# Nanobody mutations against a Pedobacter DUF4123 domain-containing protein

The target, a DUF4123 domain-containing protein from Pedobacter: MIELDYFFPTPGGADRVIQLIQFELQEPWRLVEGDKLLGNIAKLRGEWRQVLGESLPAALVSGAGTFIDRQHYHALPAEIMARWPKLIEQVVMRSDSEFMVVCSAQVSFRTFEQIFSKYVVSLLQDEWPVTFRVYNHNFSEDFIFRAKGKKRKDYYGASLRW

The starting nanobody, numbered sequentially along its chain: QVQLQESGGGLVQAGGSLRLSCAASGSTISDFVMGWYRQAPGKEREFVAAISSDGLTRYADSVKGRFTISRDNAKNTVYLQMNSLKPEDTAVYYCAVRRPGAPSFDYWGQGTQVTVSS

Folding the sequences together gives this model.
Amino acid sequence: MIELDYFFPTPGGADRVIQLIQFELQEPWRLVEGDKLLGNIAKLRGEWRQVLGESLPAALVSGAGTFIDRQHYHALPAEIMARWPKLIEQVVMRSDSEFMVVCSAQVSFRTFEQIFSKYVVSLLQDEWPVTFRVYNHNFSEDFIFRAKGKKRKDYYGASLRW
Amino acid sequence: QVQLQESGGGLVQAGGSLRLSCAASGSTISDFVMGWYRQAPGKEREFVAAISSDGLTRYADSVKGRFTISRDNAKNTVYLQMNSLKPEDTAVYYCAVRRPGAPSFDYWGQGTQVTVSS
């Protein structure tokens, strides 16, 4: 389950806080305001469309969809796995900022720590720090690594809602 | 100090099941990494299963698909469900815990005997 807070600007008023919730990968995203389900959106043939609920403003659907597209953290487990396919057995996303990584038995854990800590930063695209808890293959050792990627210019442009 | 007590061992026929429990006392272990190891006569102690504080699990290849580790933080307890038991699973089973970041498992139980007869 992934949950995002999207701040939707309103004319002459305070931003609306819309929770964007995806329970399973590739399912439609639920838009929730307070305790009220407003509707669902999905990306169909490259376009974000509302697929459930009463008609929402087009700016809300497109703005929420663009915000989802620019969140890198939901793709990060697959990218980390692709970068080190023989050294990593599993990557689990706990939140938008917390990940667990399980190293394979094929590399010494100390060597993996040096490699991972040096290079994983190049995969980080979101503007907030992320925390990795990294385990060896049988969980007898672990370390924490906190890192932040370089800020992306287009991400700042997309988040002018603040 | 954390003290660990295993229970649930015994004699079982091949193909049978057992559930091991490991109760912790002296401190709450909800943020610990927990594991099971076993030692057969004349062999070195070997890894069986582990569970992180976050519920992520790992298993030795020899037990994957047959054994399931779980934890109940409210009861300060870790479990090992052992199904489809084989004679080669015969061993003393040890519960172990460690804090995140610790260099090794530093709290061990006294062990419980599991004997699988053919």
């Amino acid at each position: 389950m992934i949950e995002l807070d999207y701040f939707f600007p309103t004319p002459g008023g305070a931003d609306r806080v819309i929770q964007l919730i995806q329970f399973e990968l590739q399912e439609p995203w639920r838009l929730v305001e307070g305790d009220k389900l407003l509707g669902n959106i999905a990306k169909l043939r490259g376009e974000w469309r509302q697929v459930l609920g009463e008609s929402l403003p087009a700016a809300l659907v497109s703005g929420a969809g663009t915000f989802i597209d620019r969140q890198h953290y939901h793709a990060l487990p697959a990218e980390i796995m692709a970068r080190w396919p023989k050294l990593i057995e599993q990557v689990v996303m706990r939140s938008d900022s917390e990940f667990m990584v399980v190293c394979s038995a094929q590399v010494s854990f100390r060597t993996f720590e040096q490699i991972f800590s040096k290079y994983v930063v190049s995969l980080l695209q979101d503007e907030w720090p992320v925390t990795f808890r990294v385990y060896n293959h049988n969980f007898s050792e672990d370390f924490i690594f906190r890192a932040k990627g370089k800020k992306r210019k287009d991400y700042y442009g997309a988040s002018l809602r603040w | 100090q954390v003290q660990l007590q295993e229970s649930g061992g015994g004699l079982v026929q091949a193909g049978g099941s057992l559930r091991l429990s490991c109760a912790a006392s002296g401190s709450t272990i909800s943020d610990f990494v927990m594991g099971w190891y076993r030692q057969a006569p004349g062999k070195e102690r070997e890894f069986v299963a582990a569970i992180s504080s976050d519920g992520l699990t790992r298993y030795a290849d020899s037990v994957k698909g047959r054994f399931t580790i779980s934890r109940d933080n409210a009861k300060n307890t870790v479990y090992l469900q052992m199904n489809s038991l084989k004679p080669e699973d015969t061993a003393v089973y040890y519960c172990a815990v460690r804090r995140p970041g610790a260099p090794s498992f530093d709290y061990w139980g006294q062990g419980t005997q599991v004997t699988v007869s053919s």

All structures and binding effects here are model predictions, and experiments might show otherwise.

## Mutant 1

The binder was changed by mutating alanine 50 to phenylalanine, aspartate 54 to tyrosine and proline 103 to leucine. What followed for predicted binding was severe impairment. Ala50 had rested against target Phe139, and Asp54 had paired with target Arg94. The mutant could not be placed reliably, so no contacts explained the loss.

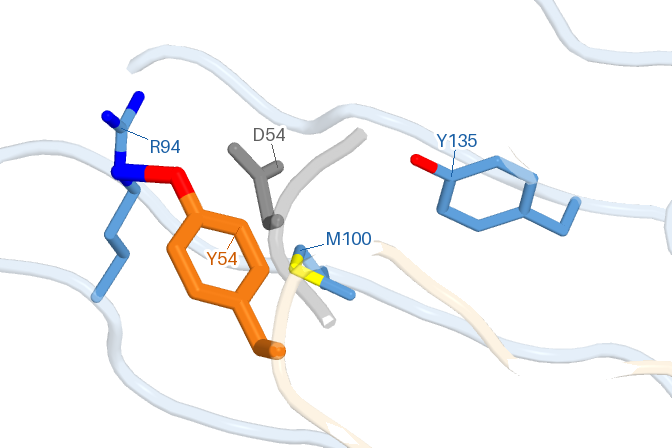
Aspartate 54 (gray) to tyrosine (orange), with target Arg94, Met100 and Tyr135 (blue). Only one of the repeated predictions is pictured each time, with dashes for its possible hydrogen bonds; some don't hold up in repeat predictions, and the text doesn't count them.

## Mutant 2

Predicted affinity after mutating arginine 98 to lysine turned out lower. Lysine kept the salt bridge to target Asp142 but lost the hydrogen bonds to the backbone of Phe139 and Ser140. Charge alone apparently could not replace arginine's multiple hydrogen-bond donors at this CDR3 position.

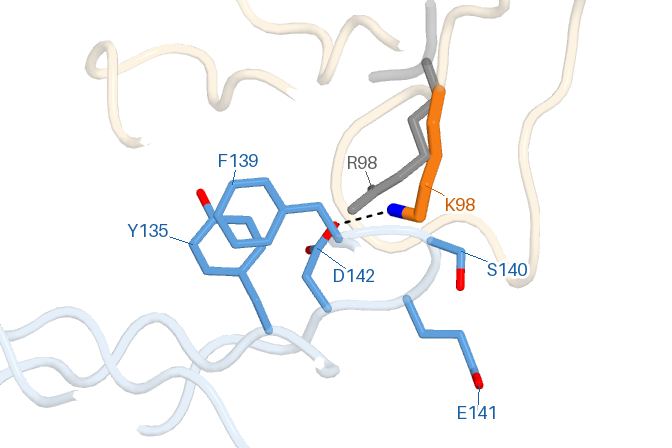
Arginine 98 to lysine, with target Phe139, Ser140 and Asp142.

## Mutant 3

With arginine 98 to lysine, proline 100 to phenylalanine and alanine 102 to glycine, modelled binding seemed weaker than for the parent sequence. Phe100 spread over target Arg133, Tyr135 and Asp142 through Ile144, but Lys98 again lacked the backbone bonds, and the extra packing apparently did not compensate.

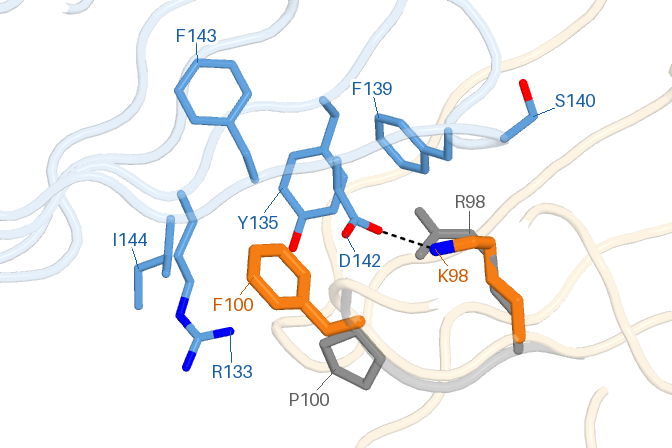
Arginine 98 to lysine and proline 100 to phenylalanine, with target Arg133, Ser140, Asp142 and Ile144.

## Mutant 4

Mutating isoleucine 51 to serine, aspartate 54 to glutamate and proline 103 to histidine enhanced predicted binding. In CDR2, the longer Glu54 reached a salt bridge with target Arg133 and a hydrogen bond with Tyr135. His103 hydrogen-bonded to target Glu141, which proline had only grazed, while position 51 stayed peripheral. Credit could not be apportioned, and all three entered the parent sequence.

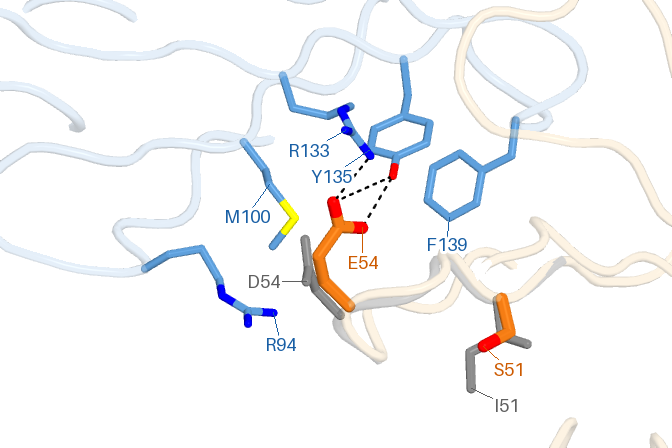
Aspartate 54 to glutamate and isoleucine 51 to serine, with target Arg94, Arg133, Tyr135 and Phe139.

## Mutant 5

Computed affinity following valine 33 to tyrosine, histidine 103 to arginine and phenylalanine 105 to isoleucine turned out far lower. Positions 33 and 105 both lost their hold on target Phe139. Arg103 paired with target Glu113 but lay near the positive Arg110. Either lost packing or repulsion could have contributed.

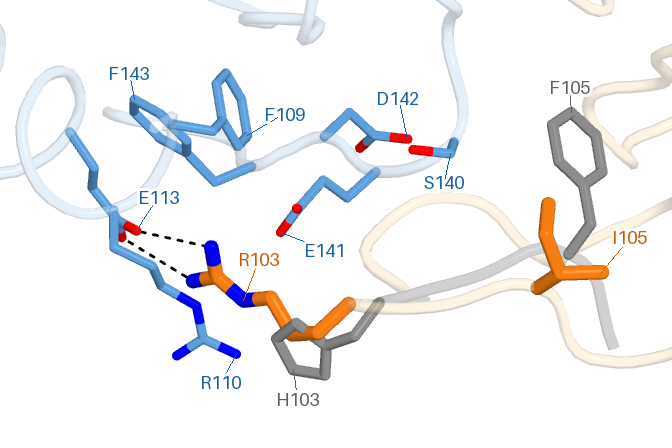
Histidine 103 to arginine and phenylalanine 105 to isoleucine, with target Arg110, Glu113, Ser140 and Glu141.

## Mutant 6

Modelled binding for the arginine 58 to asparagine mutant seemed stronger than for the parent sequence. A salt bridge to target Glu89 gave way to hydrogen bonds with both Glu89 and Gln90. The shorter amide probably let CDR2 settle against the target's strands, since the Thr57 backbone now bonded to target Gln90 and Leu56 reached target Val102 and Tyr135. Asn58 was kept.

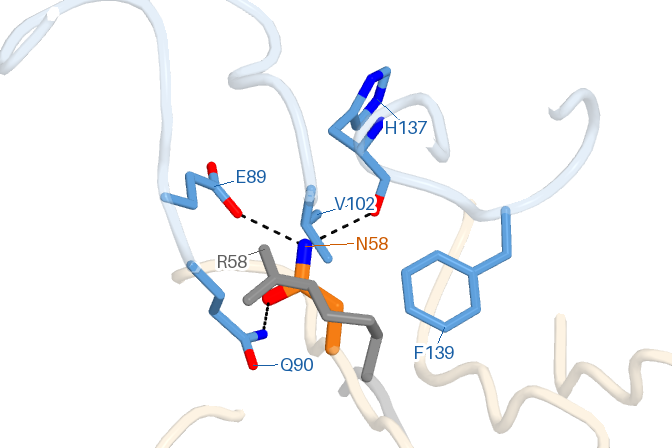
Arginine 58 to asparagine, with target Glu89, Gln90 and His137.

## Mutant 7

The binder received serine 51 to histidine, glutamate 54 to valine and arginine 98 to tyrosine. Predicted binding was badly impaired. Val54 gave up the polar links to target Arg133 and Tyr135, and Tyr98 merely leaned on target Ser140, without arginine's backbone bonds or salt bridge. Losing anchors in two loops was the likely cause.

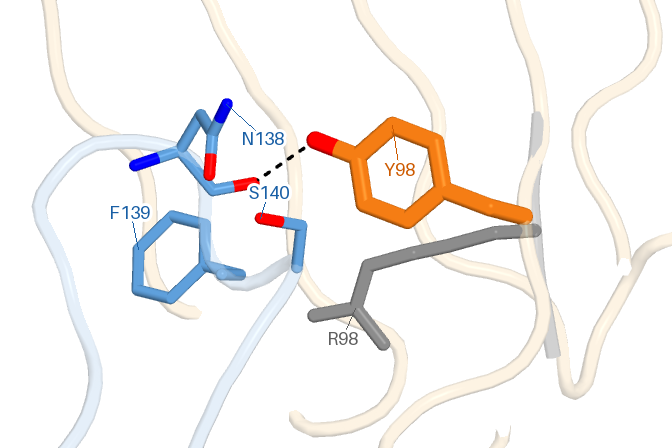
Arginine 98 to tyrosine near target Asn138, Phe139 and Ser140, with the old binder overlaid on the new pose.

## Mutant 8

Expected affinity following serine 52 to phenylalanine, threonine 57 to glycine and asparagine 58 to phenylalanine came out much lower. Both rings found hydrophobic partners, including target Met100 and Phe139. However, the hydrogen bonds to target Glu89, Gln90 and His137 vanished, and binder Leu56 lost packing, suggesting that CDR2 was overcrowded.

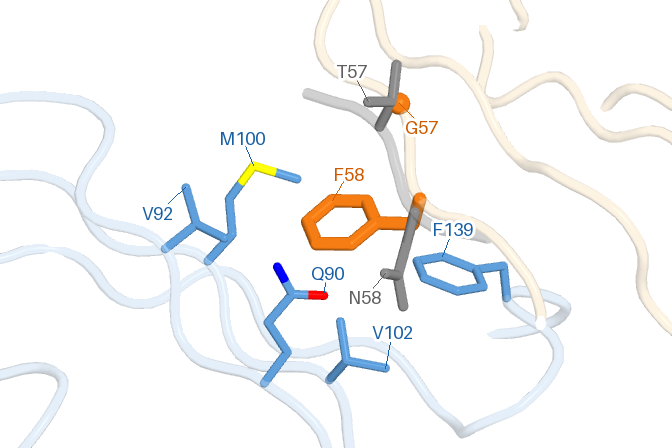
Asparagine 58 to phenylalanine and threonine 57 to glycine near target Gln90, Val102 and Phe139, with the old binder overlaid on the new pose.

## Mutant 9

With serine 52 to asparagine, glycine 101 to leucine and serine 104 to glycine, computed binding appeared stronger. Asn52 added a hydrogen bond to target Tyr135. Leu101 kept its backbone bond to target Asp142 and laid a hydrophobic side chain over Phe143 and Ile144, while Gly104 preserved the backbone pairing with target Ser140. Either addition may have helped, and all three mutations were carried forward.

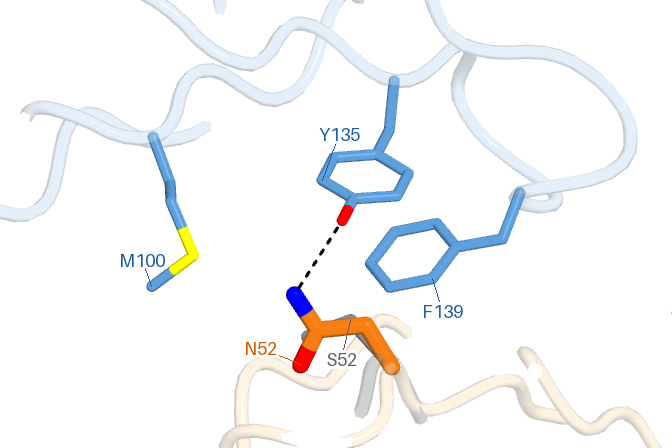
Serine 52 to asparagine, with target Met100, Tyr135 and Phe139.

## Mutant 10

Changing glutamate 54 to asparagine, asparagine 58 to arginine and leucine 101 to glycine impaired predicted binding. Neutral Asn54 lacked the salt bridges that glutamate by then made with target Arg94 and Arg133. Arg58 dropped the bond to target Gln90, and Gly101 uncovered target Phe143 and Ile144. Each loss may have mattered.

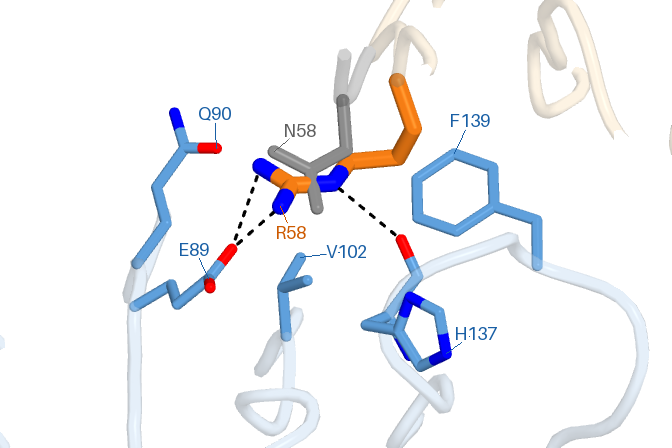
Asparagine 58 to arginine, with target Glu89, Gln90 and Phe139.

## Mutant 11

Predicted affinity following valine 33 to isoleucine, serine 51 to isoleucine and glutamate 54 to tyrosine was essentially unchanged. Ile33 held target Phe139 and added Tyr135, while Ile51 remained marginal. Tyr54 traded salt bridges for packing against target Arg94, Met100 and Arg133. The parent sequence was retained.

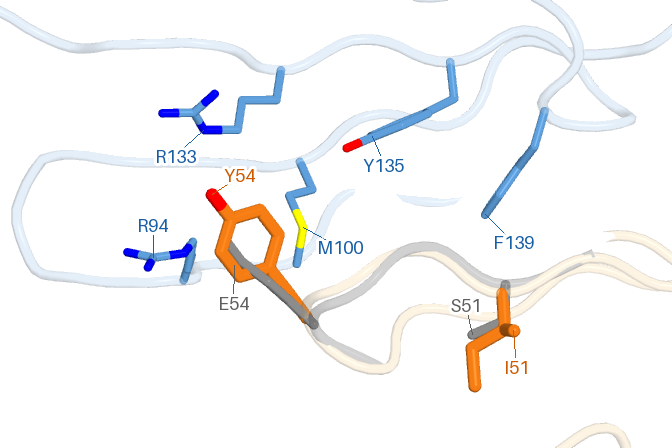
Glutamate 54 to tyrosine and serine 51 to isoleucine, with target Arg94, Met100, Arg133 and Phe139.

## Mutant 12

Modelled binding for asparagine 58 to arginine alone seemed weaker than for the parent sequence. The salt bridge to target Glu89 returned, but the Gln90 hydrogen bond went, and Leu56 left target Val102 and Tyr135. This mirrored mutant 6, supporting the idea that residue 58 influenced how its neighbours packed.

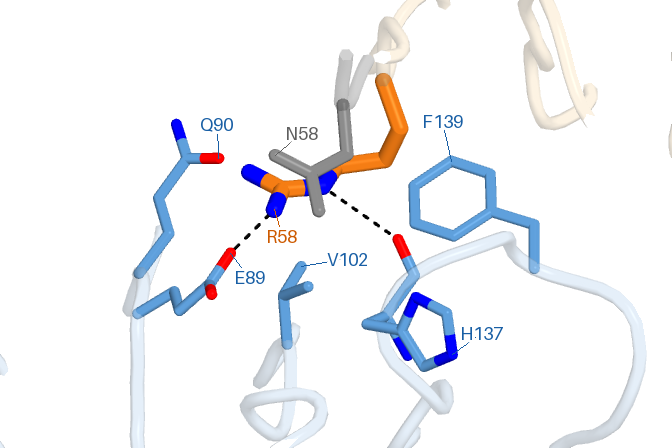
Asparagine 58 to arginine, with target Glu89, Gln90 and Val102.

## Mutant 13

The binder took leucine 56 to isoleucine, leucine 101 to histidine and glycine 104 to glutamate. A decline in predicted binding followed. Leu56 had covered target Val92, Met100, Val102, Tyr135 and Phe139, whereas isoleucine reached only Val92, perhaps because it branches nearer the backbone. His101 gained a hydrogen bond to target Asp142 but lost Phe143, and binder Asn58 lost its bonds to target Glu89 and Gln90, so the cause may have been shared.

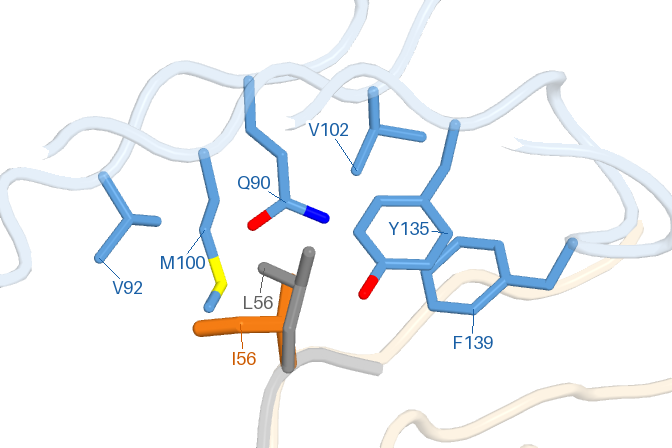
Leucine 56 to isoleucine, with target Val92, Met100, Val102, Tyr135 and Phe139.

## Mutant 14

Computed affinity following arginine 98 to leucine, leucine 101 to arginine and phenylalanine 105 to arginine turned out far lower. Positions 98 and 105 all but released the target loop around Ser140, and the binder shifted. Arg101 paired with target Asp142 but sat close to Arg133, probably a poor place for another positive charge.

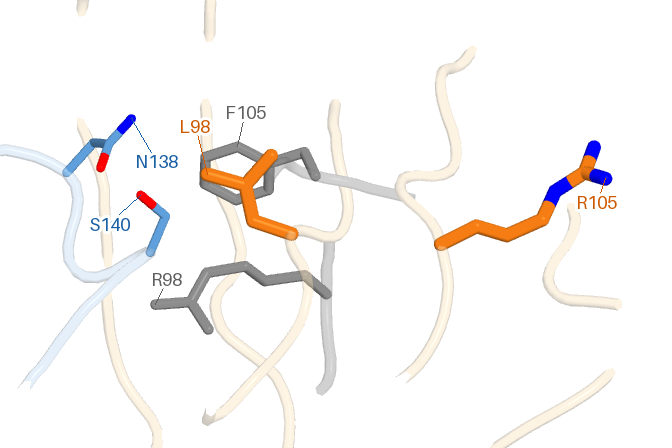
Arginine 98 to leucine and phenylalanine 105 to arginine near target Asn138 and Ser140, with the old binder overlaid on the new pose.

## Mutant 15

Predicted binding strength for glutamate 54 to tyrosine alone seemed level with the parent sequence, which stayed in place. The ring lay against target Arg94, Met100 and Arg133, apparently making up for the lost salt bridges.

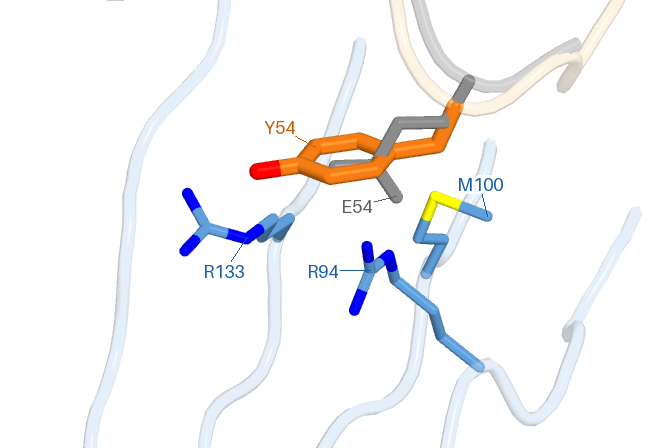
Glutamate 54 to tyrosine, with target Arg94, Met100 and Arg133.

## Mutant 16

Mutating asparagine 58 to isoleucine, arginine 98 to asparagine and phenylalanine 105 to tyrosine greatly impaired modelled binding. Ile58 could not make the amide's hydrogen bonds, and Asn98 kept only a bond to the target's Ser140 backbone. Tyr105 bonded to the backbone of target Asn138 but left Phe139. The losses seemingly outweighed the gains.

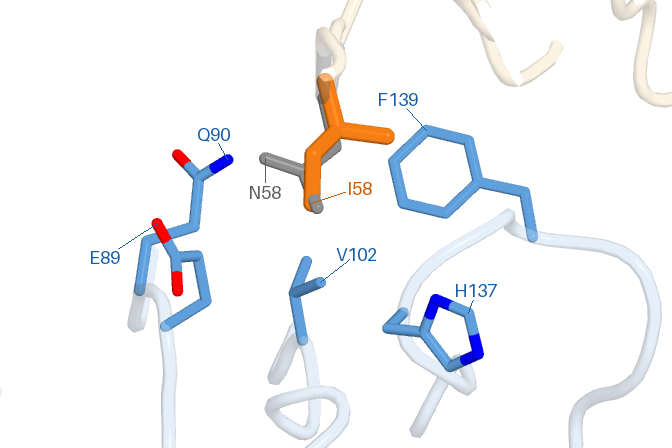
Asparagine 58 to isoleucine, with target Glu89, Gln90, His137 and Phe139.

## Mutant 17

Expected affinity following alanine 50 to glutamate turned out far lower. No reliable complex emerged to inspect, but alanine's methyl group had sat against target Phe139. With mutant 1, this suggested little room for a larger side chain, and burying a charge would add to the cost.

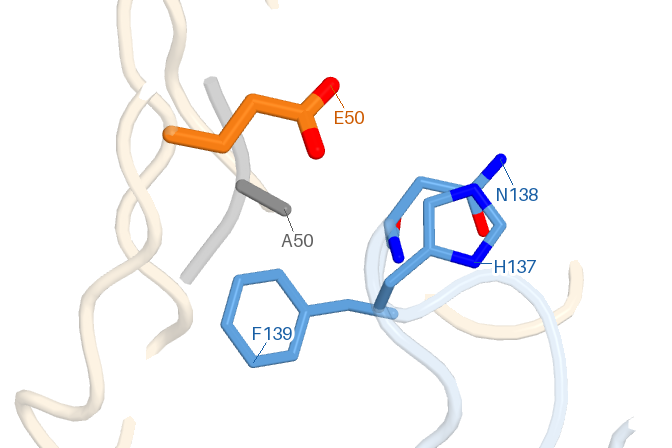
Alanine 50 to glutamate, with target His137, Asn138 and Phe139.

## What the predictions favored

The best design was mutant 9, predicted to bind far better than the start, with a confidently modelled interface. It carried Ser51, Asn52, Glu54, Asn58, Leu101, His103 and Gly104.

Final sequence: QVQLQESGGGLVQAGGSLRLSCAASGSTISDFVMGWYRQAPGKEREFVAASNSEGLTNYADSVKGRFTISRDNAKNTVYLQMNSLKPEDTAVYYCAVRRPLAHGFDYWGQGTQVTVSS

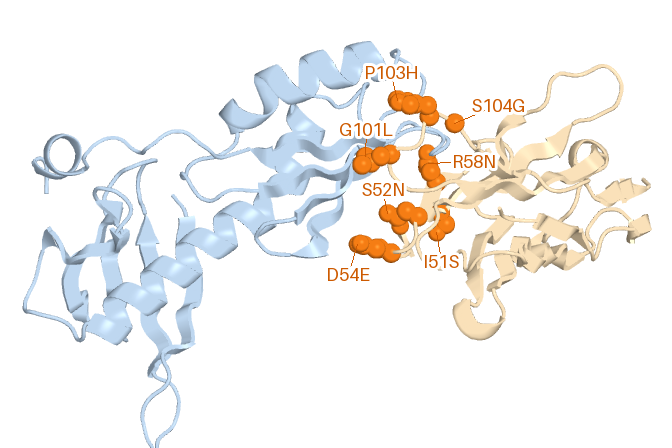
The final complex, with the target pale blue, the binder pale orange and mutated side chains as orange spheres.

The predictions favored a binder that surrounded target Phe139 with an aliphatic residue at 33, a small Ala50, Leu56 and Phe105, while Arg98 held the same loop's backbone and paired with target Asp142. Along the target's strands, they favored a short amide at 58 facing Glu89 and Gln90, and accepted either glutamate or tyrosine at 54 beside Arg94 and Arg133. Hydrogen-bonding residues at 52 and 103 and a hydrophobic one at 101 accompanied gains, though only in combination.

The clearest things to avoid were lysine at 98, arginine at 58 and glutamate at 50. Combined mutations also argued against other replacements of Arg98, bulky rings at 50, 52 or 58, and positive charges beside the target's arginines.